Client: An arginine on a helix of the DUF7673 domain-containing protein from Pseudomonas meets two loops of my nanobody at once. How do swaps around it and across the site affect the design?

The target is: MNIPTHQQLIIAAFLELEEVAYTHSNQGRRAREFLLSFHDNRKVDIFGFVSLDEKLQRCVMLLIESHINSPHCISLIFKSRLIELSNFEDM

The starting nanobody is: QLQLQESGPGLVKPSETLSLTCTVSGGSISSLRSAWGWIRQPPGKGLEWIGHIFFDGLTLYNPSLENRVTISVDTSKNQFSLKLSSVTAADTAVYYCARLDYSFQTVSLGDVRGQGTLVTVSS

The two are predicted to dock like this:
Amino acid sequence: MNIPTHQQLIIAAFLELEEVAYTHSNQGRRAREFLLSFHDNRKVDIFGFVSLDEKLQRCVMLLIESHINSPHCISLIFKSRLIELSNFEDM
Amino acid sequence: QLQLQESGPGLVKPSETLSLTCTVSGGSISSLRSAWGWIRQPPGKGLEWIGHIFFDGLTLYNPSLENRVTISVDTSKNQFSLKLSSVTAADTAVYYCARLDYSFQTVSLGDVRGQGTLVTVSS
């Protein structure tokens, strides 16, 4: 197994949260709200992170770190995926 | 059952563009988590990742090949493709298309890839 690059780790973390975000569970709603915060600047409830399982929490932490280091990277890289997720939320 | 099949010319002249297509059957290329990639194995050497693309166009390339490679996806045909420009004898290899799976903190060659196609770069 090759060691993933930093960009590949960011992509993996996003995809993990995205998969859950398309469910109607509590974890799904929390993941969806977090990801969409990169899209529409919504506020995110920090207590929602506690309800995520440990793997998803680590994904959240990686994306936050990436955002702090490069504030536009996530919204640009995943733009079309975020638009689709926003459409799912509005249903 | 998901299957991948490479197609394209087996012989390419130096300086020309190597062009391959992978046809995906038994499943959809529009999977959120799967990347669709190209891997090659030069004679007597290990596997080399070339690059991969997601159904929405998000693309990653091996930095050593980045300036010569283009990977494209056509979701309506359930296909993705490789173009490698300015080939030399060093590009002679067996080329495989594959599904690459992203997991937490890993990216791995999935359980599905084509049988491979030999591309020889020769005058």
């Amino acid at each position: 197994m090759n060691i993933p690059t930093h960009q590949q780790l960011i992509i993996a973390a996003f995809l993990e949260l995205e998969e859950v975000a398309y469910t109607h569970s509590n974890q799904g709603r929390r993941a969806r709200e977090f990801l969409l915060s990169f899209h529409d600047n919504r506020k995110v409830d920090i207590f929602g992170f506690v309800s995520l399982d440990e793997k998803l929490q680590r994904c959240v932490m990686l994306l936050i770190e990436s955002h702090i280091n490069s504030p536009h990277c996530i919204s640009l890289i995943f733009k079309s995926r975020l638009i689709e997720l926003s459409n799912f939320e509005d249903m | 059952q998901l299957q991948l099949q490479e197609s394209g010319p087996g012989l390419v002249k130096p300086s020309e563009t190597l062009s391959l297509t992978c046809t995906v059957s038994g499943g959809s290329i529009s999977s959120l988590r799967s990347a669709w990639g190209w891997i090659r194995q030069p004679p007597g050497k290990g596997l080399e990742w070339i690059g991969h693309i997601f159904f929405d166009g998000l693309t990653l390339y091996n930095p050593s090949l980045e300036n010569r490679v283009t990977i494209s996806v056509d979701t309506s045909k359930n296909q993705f493709s490789l173009k490698l420009s300015s080939v030399t004898a060093a590009d002679t290899a067996v080329y495989y298309c594959a599904r690459l799976d992203y997991s937490f903190q890993t990216v791995s060659l999935g359980d599905v890839r084509g049988q491979g196609t030999l591309v020889t770069v020769s005058s």

Consultant: That is the target's R81, held between CDR1 and CDR2. Every structure and binding effect here is predicted, and none is an experimental result. Numbering runs sequentially along each chain, with no antibody scheme. Swapped residues are always the binder's, and the partners they touch are the target's.

Client: The first mutant has F55->H, F104->Y and D111->G. How does it fare?

Consultant: F55 grazes R81, F104 in CDR3 rests against K55, R58 and C59, and D111 has no lasting partner. Computed binding goes up sharply, making this the best design so far, and all three swaps carry forward. Y104 lies against E16, K55 and C59 and gains a backbone hydrogen bond with E16. H55 still only grazes R81 and G111 has no steady contact, so the tyrosine is a plausible contributor, though it isn't isolated.

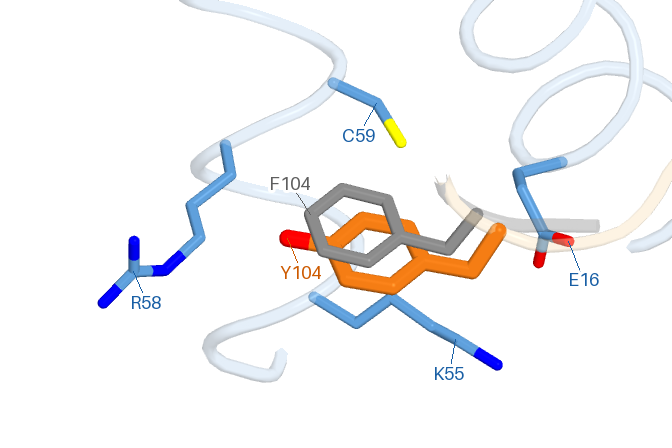
F104->Y, with the old side chain gray, the new one orange, and target residues E16, K55, R58 and C59 blue. These views use one predicted model apiece and draw its polar contacts as dashes; the text follows the consensus of the predictions, so the two can differ.

Client: What about adding R33->F and S103->K?

Consultant: R33 in CDR1 forms salt bridges with E16 and E19 and hydrogen-bonds to the backbone of L15, while S103 brushes A12 and E16. This mutant is expected to be a much weaker binder. It has no reliable bound arrangement, but removing a positive charge beside two glutamates is a likely cost.

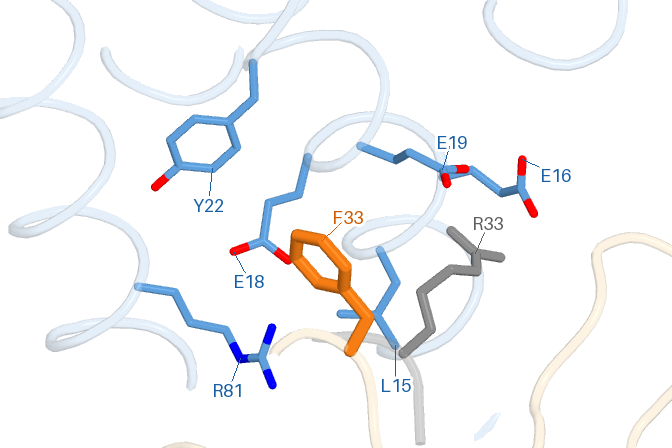
R33->F overlaid on the earlier pose, with target residues including E16 and E19.

Client: And L32->V, F54->L and Y102->F?

Consultant: L32 has a backbone hydrogen bond with R81. F54 in CDR2 covers I11 and L15, and Y102 in CDR3 covers those two plus Q8 and A12. The trio comes out far behind in the prediction. Its new contacts are uncertain, though reshaping two rings over one hydrophobic patch may spoil the fit.

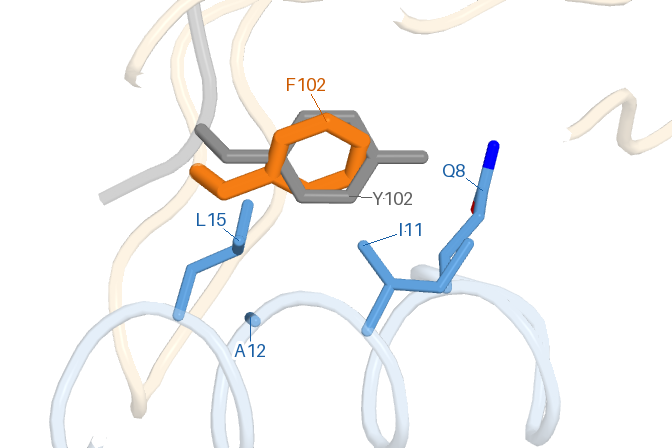
Y102->F beside the target's Q8, I11, A12 and L15.

Client: Suppose Y102->F comes with L32->W and Y104->R.

Consultant: That alters the ring over I11 and L15, the residue bonded to R81, and the ring against E16, K55 and C59. Predicted affinity decreases steeply, with no dependable placement. An arginine may be unwelcome near the positive K55, but any of the three could be responsible.

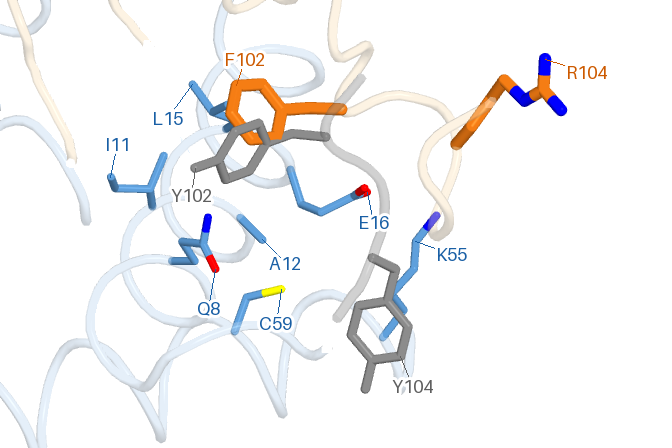
Y102->F and Y104->R overlaid on the earlier pose, with target residues including I11, L15, E16 and K55.

Client: What do D56->N and Y104->F do?

Consultant: D56 in CDR2 hydrogen-bonds to S80 and forms a salt bridge with R81, and Y104 has its bond with E16. Together the swaps are expected to hurt badly. The geometry is unresolved, but asparagine lacks the charge and phenylalanine the hydroxyl, so two polar anchors may weaken at once.

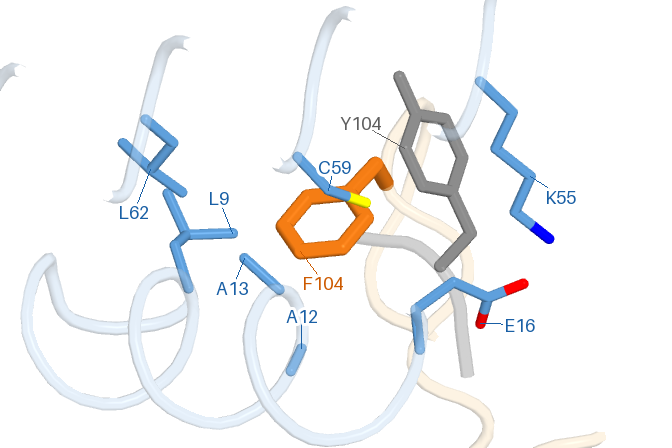
Y104->F among target residues including A12, E16, K55 and C59.

Client: How about D56->L, L58->I and Y102->F?

Consultant: D56 holds S80 and R81, L58 nestles among I11, I77 and F78, and Y102 spans Q8 to L15. Computed binding goes far down, and no clear complex emerges. Leucine cannot replace the aspartate's polar bonds, which may matter, although the other swaps cloud the cause.

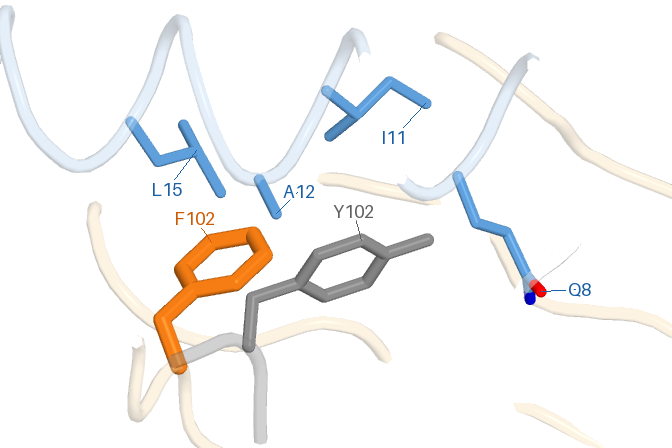
Y102->F superimposed on the earlier pose, near the target's Q8, I11, A12 and L15.

Client: What happens with Y102->W alone?

Consultant: The tyrosine lies along Q8, I11, A12 and L15 on one helix face. With tryptophan, the nanobody is expected to be a far weaker binder. No trustworthy contacts are available, but this swap stands alone, and I infer that the larger ring doesn't fit that space.

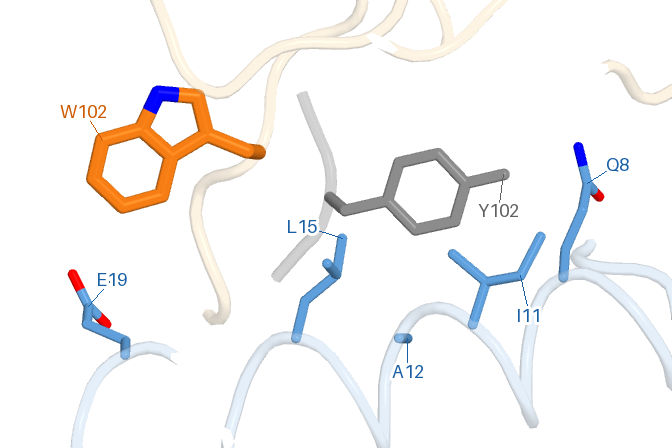
Y102->W overlaid on the earlier pose, with the target's Q8, I11, A12, L15 and E19.

Client: And L32->V with R33->L and F54->Y?

Consultant: L32 bonds to R81, R33 pairs with E16 and E19, and F54 sits on I11 and L15. This mutant comes out well behind in the prediction, without a settled position. Losing the salt bridges could explain that, as could bringing a hydroxyl onto a nonpolar surface.

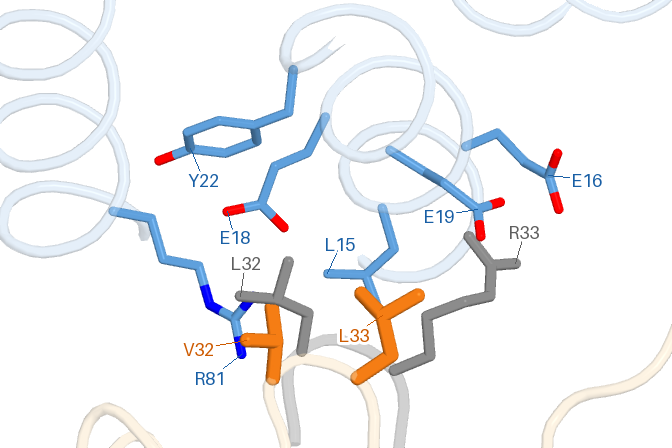
R33->L and L32->V placed on the earlier pose, with target residues including E16, E19, Y22 and R81.

Client: Where do L32->F, L60->Y and Y104->L lead?

Consultant: L60 in CDR2 leans on Q7 and I11, while L32 and Y104 have their bonds with R81 and E16, respectively. Predicted affinity decreases greatly. The binding mode is unclear; two bulkier rings may crowd the interface, and leucine may fill the tyrosine's place poorly.

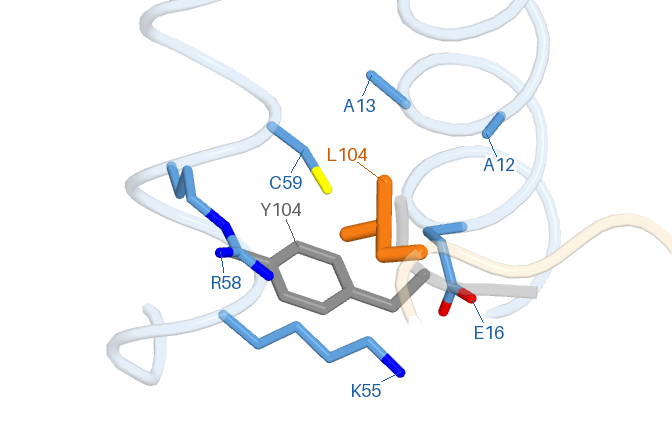
Y104->L near target residues including E16, K55, R58 and C59.

Client: What about just Q105->G?

Consultant: Q105 in CDR3 only skims P4, L9 and A12. The swap is expected to hurt a great deal, leaving no credible docking. Those light contacts don't explain it. Glycine may loosen the loop that positions the binder's Y102 and Y104.

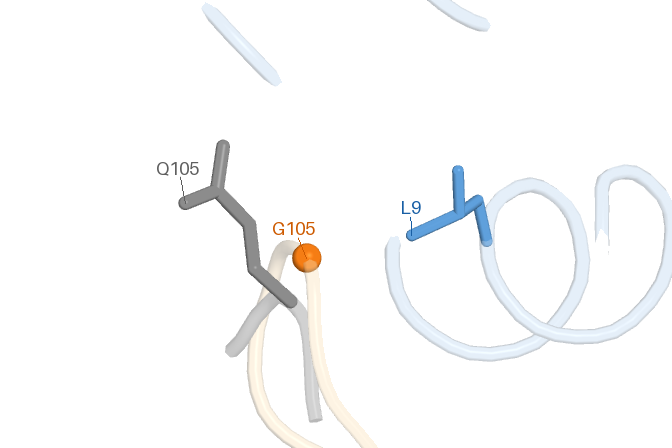
Q105->G beside the target's L9.

Client: How do S31->E, Y102->R and Y104->F compare?

Consultant: S31 just reaches R81, Y102 covers the patch around I11, and Y104 bonds with E16. Computed binding goes down heavily. With no firm structure to inspect, I suspect that a charged arginine suits the hydrophobic patch poorly, though its share can't be separated.

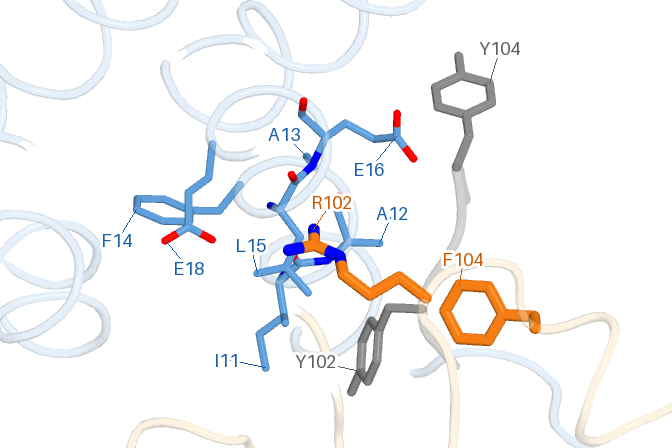
Y104->F and Y102->R overlaid on the earlier pose, with target residues including I11, A12, L15 and E16.

Client: What do you make of R33->K and H55->Y?

Consultant: R33 engages E16, E19 and the L15 backbone, whereas H55 hardly meets R81. Predicted affinity increases, so both swaps join the best design so far. K33 gives up the L15 bond but keeps both salt bridges and rests on E19. Y55 lies against R81 and E84 and hydrogen-bonds to E84. The tyrosine's longer reach may supply the gain while lysine preserves the charge, but neither swap appears alone.

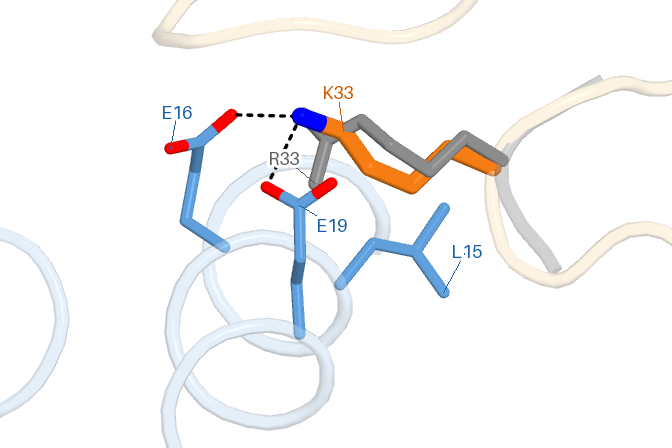
R33->K with the target's L15, E16 and E19.

Client: And S30->R on top of that?

Consultant: S30 in CDR1 has no consistent contact with the target. The mutant comes out ahead in the prediction and becomes the best design so far. R30 forms a salt bridge with E84, and elsewhere the binder's Y104 picks up contact with R58. The long, positive side chain probably reaches an acid that serine cannot.

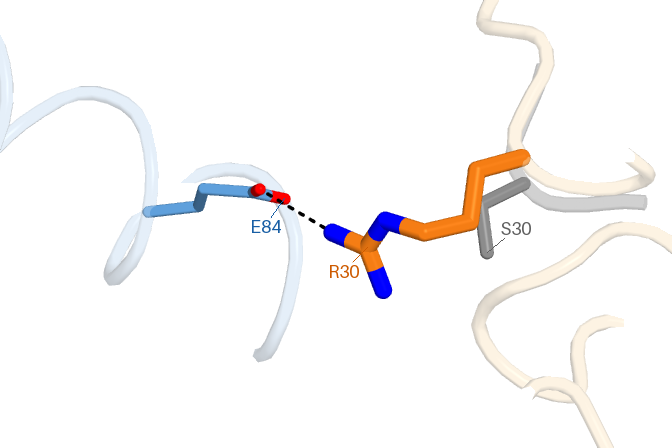
S30->R with the target's E84.

Client: From there, what about F54->Y and Y104->H?

Consultant: F54 covers I11 and L15, and Y104 now touches E16, K55, R58 and C59. This is expected to be a much weaker binder, with no convincing placement. A hydroxyl may be awkward on the nonpolar patch, and the smaller histidine may cover less surface.

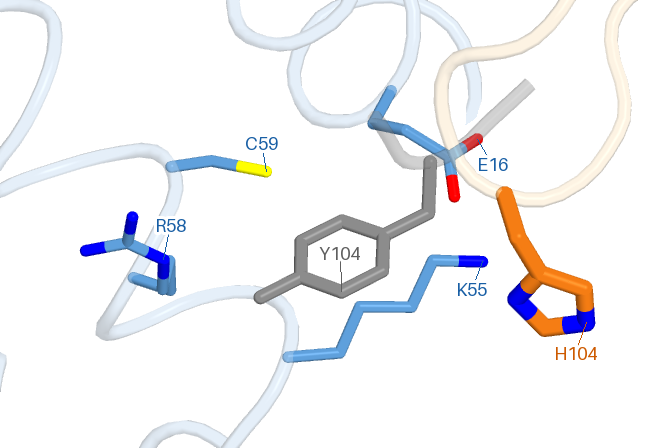
Y104->H beside the target's E16, K55, R58 and C59.

Client: What follows from L58->G and T106->I?

Consultant: L58 bridges I11 on one helix and I77 and F78 on another, while T106 brushes P4. Computed binding goes down a long way. The new interface is undetermined, but glycine removes the whole leucine side chain and probably leaves a hydrophobic gap. The other swap may contribute too.

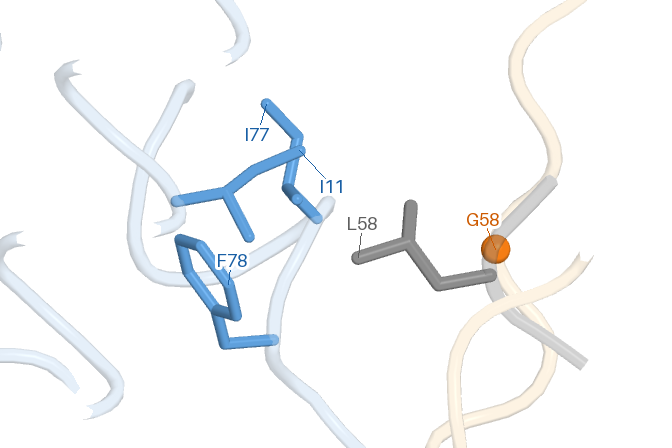
L58->G superimposed on the earlier pose, with the target's I11, I77 and F78.

Client: How does S31->W do by itself?

Consultant: The serine makes only glancing contact with R81. The swap is expected to hurt, so S31 stays. W31 also merely grazes R81, and the binder's neighboring L32 loses the contact it has with E18 in the best design so far. The bulk may shift CDR1 without adding anything useful.

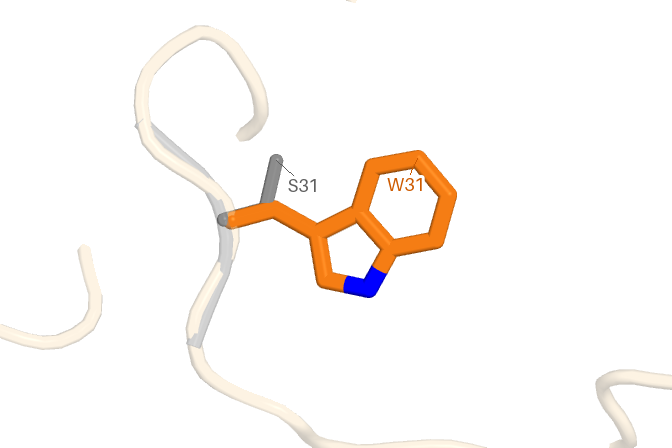
S31->W, with no target residue near enough to be drawn.

Client: And L32->V, S108->G and L109->G?

Consultant: L32 rests on E18 and Y22 and bonds to R81. S108 has no stable partner, and L109 scarcely reaches M1. Predicted affinity decreases sharply, and the bound arrangement is uncertain. Valine may fall short of leucine's contacts, and two glycines may slacken CDR3.

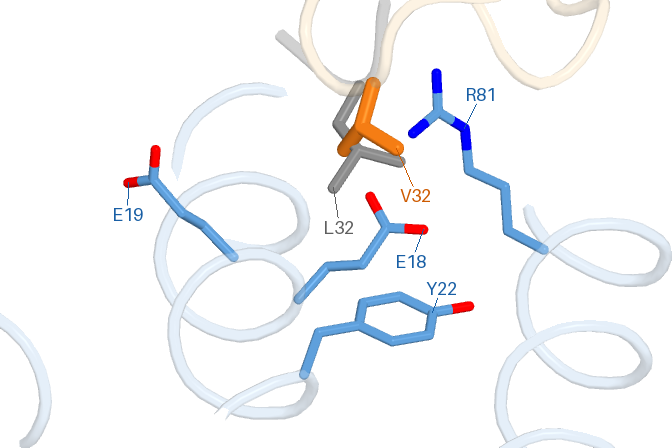
L32->V overlaid on the earlier pose, with the target's E18, E19, Y22 and R81.

Client: Which design is best overall?

Consultant: It carries S30->R, R33->K, F55->Y, F104->Y and D111->G. It is expected to be a much stronger binder than the start, and its interface is predicted with confidence.

Its sequence is: QLQLQESGPGLVKPSETLSLTCTVSGGSIRSLKSAWGWIRQPPGKGLEWIGHIFYDGLTLYNPSLENRVTISVDTSKNQFSLKLSSVTAADTAVYYCARLDYSYQTVSLGGVRGQGTLVTVSS

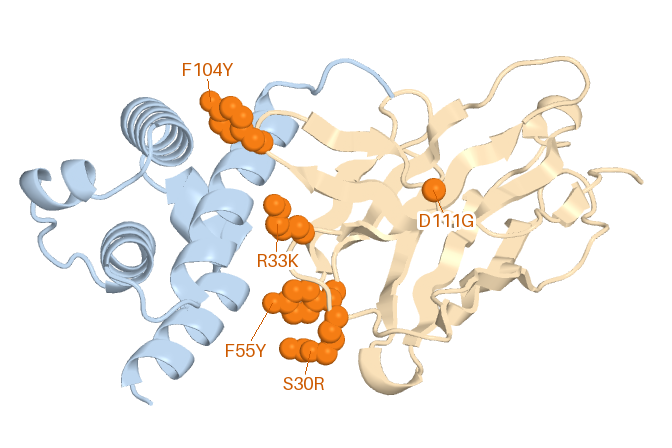
The whole final complex, with the target pale blue, the binder pale orange, and side chains that differ from the start as orange spheres.

Client: So what does this target want from a binder?

Consultant: The predictions favor a closely fitted hydrophobic center. The binder's F54 and Y102 cover the target's I11 and L15, while its L58 and L60 surround I11, with L58 also reaching I77 and F78. Tyrosine is favored at binder position 104, against E16, K55, R58 and C59.

Around that center, they favor complementary charges and hydrogen bonds: a positive side chain at binder position 33 for E16 and E19, aspartate at 56 for S80 and R81, and arginine at 30 and tyrosine at 55 for E84. Leucine at 32 adds contact with E18 and Y22.

Single swaps argue against tryptophan at binder positions 31 and 102 and glycine at 105. Combined swaps suggest, less specifically, avoiding lost salt bridges and reshaped central side chains. The predictions favor keeping that center intact and adding polar contacts at its edge.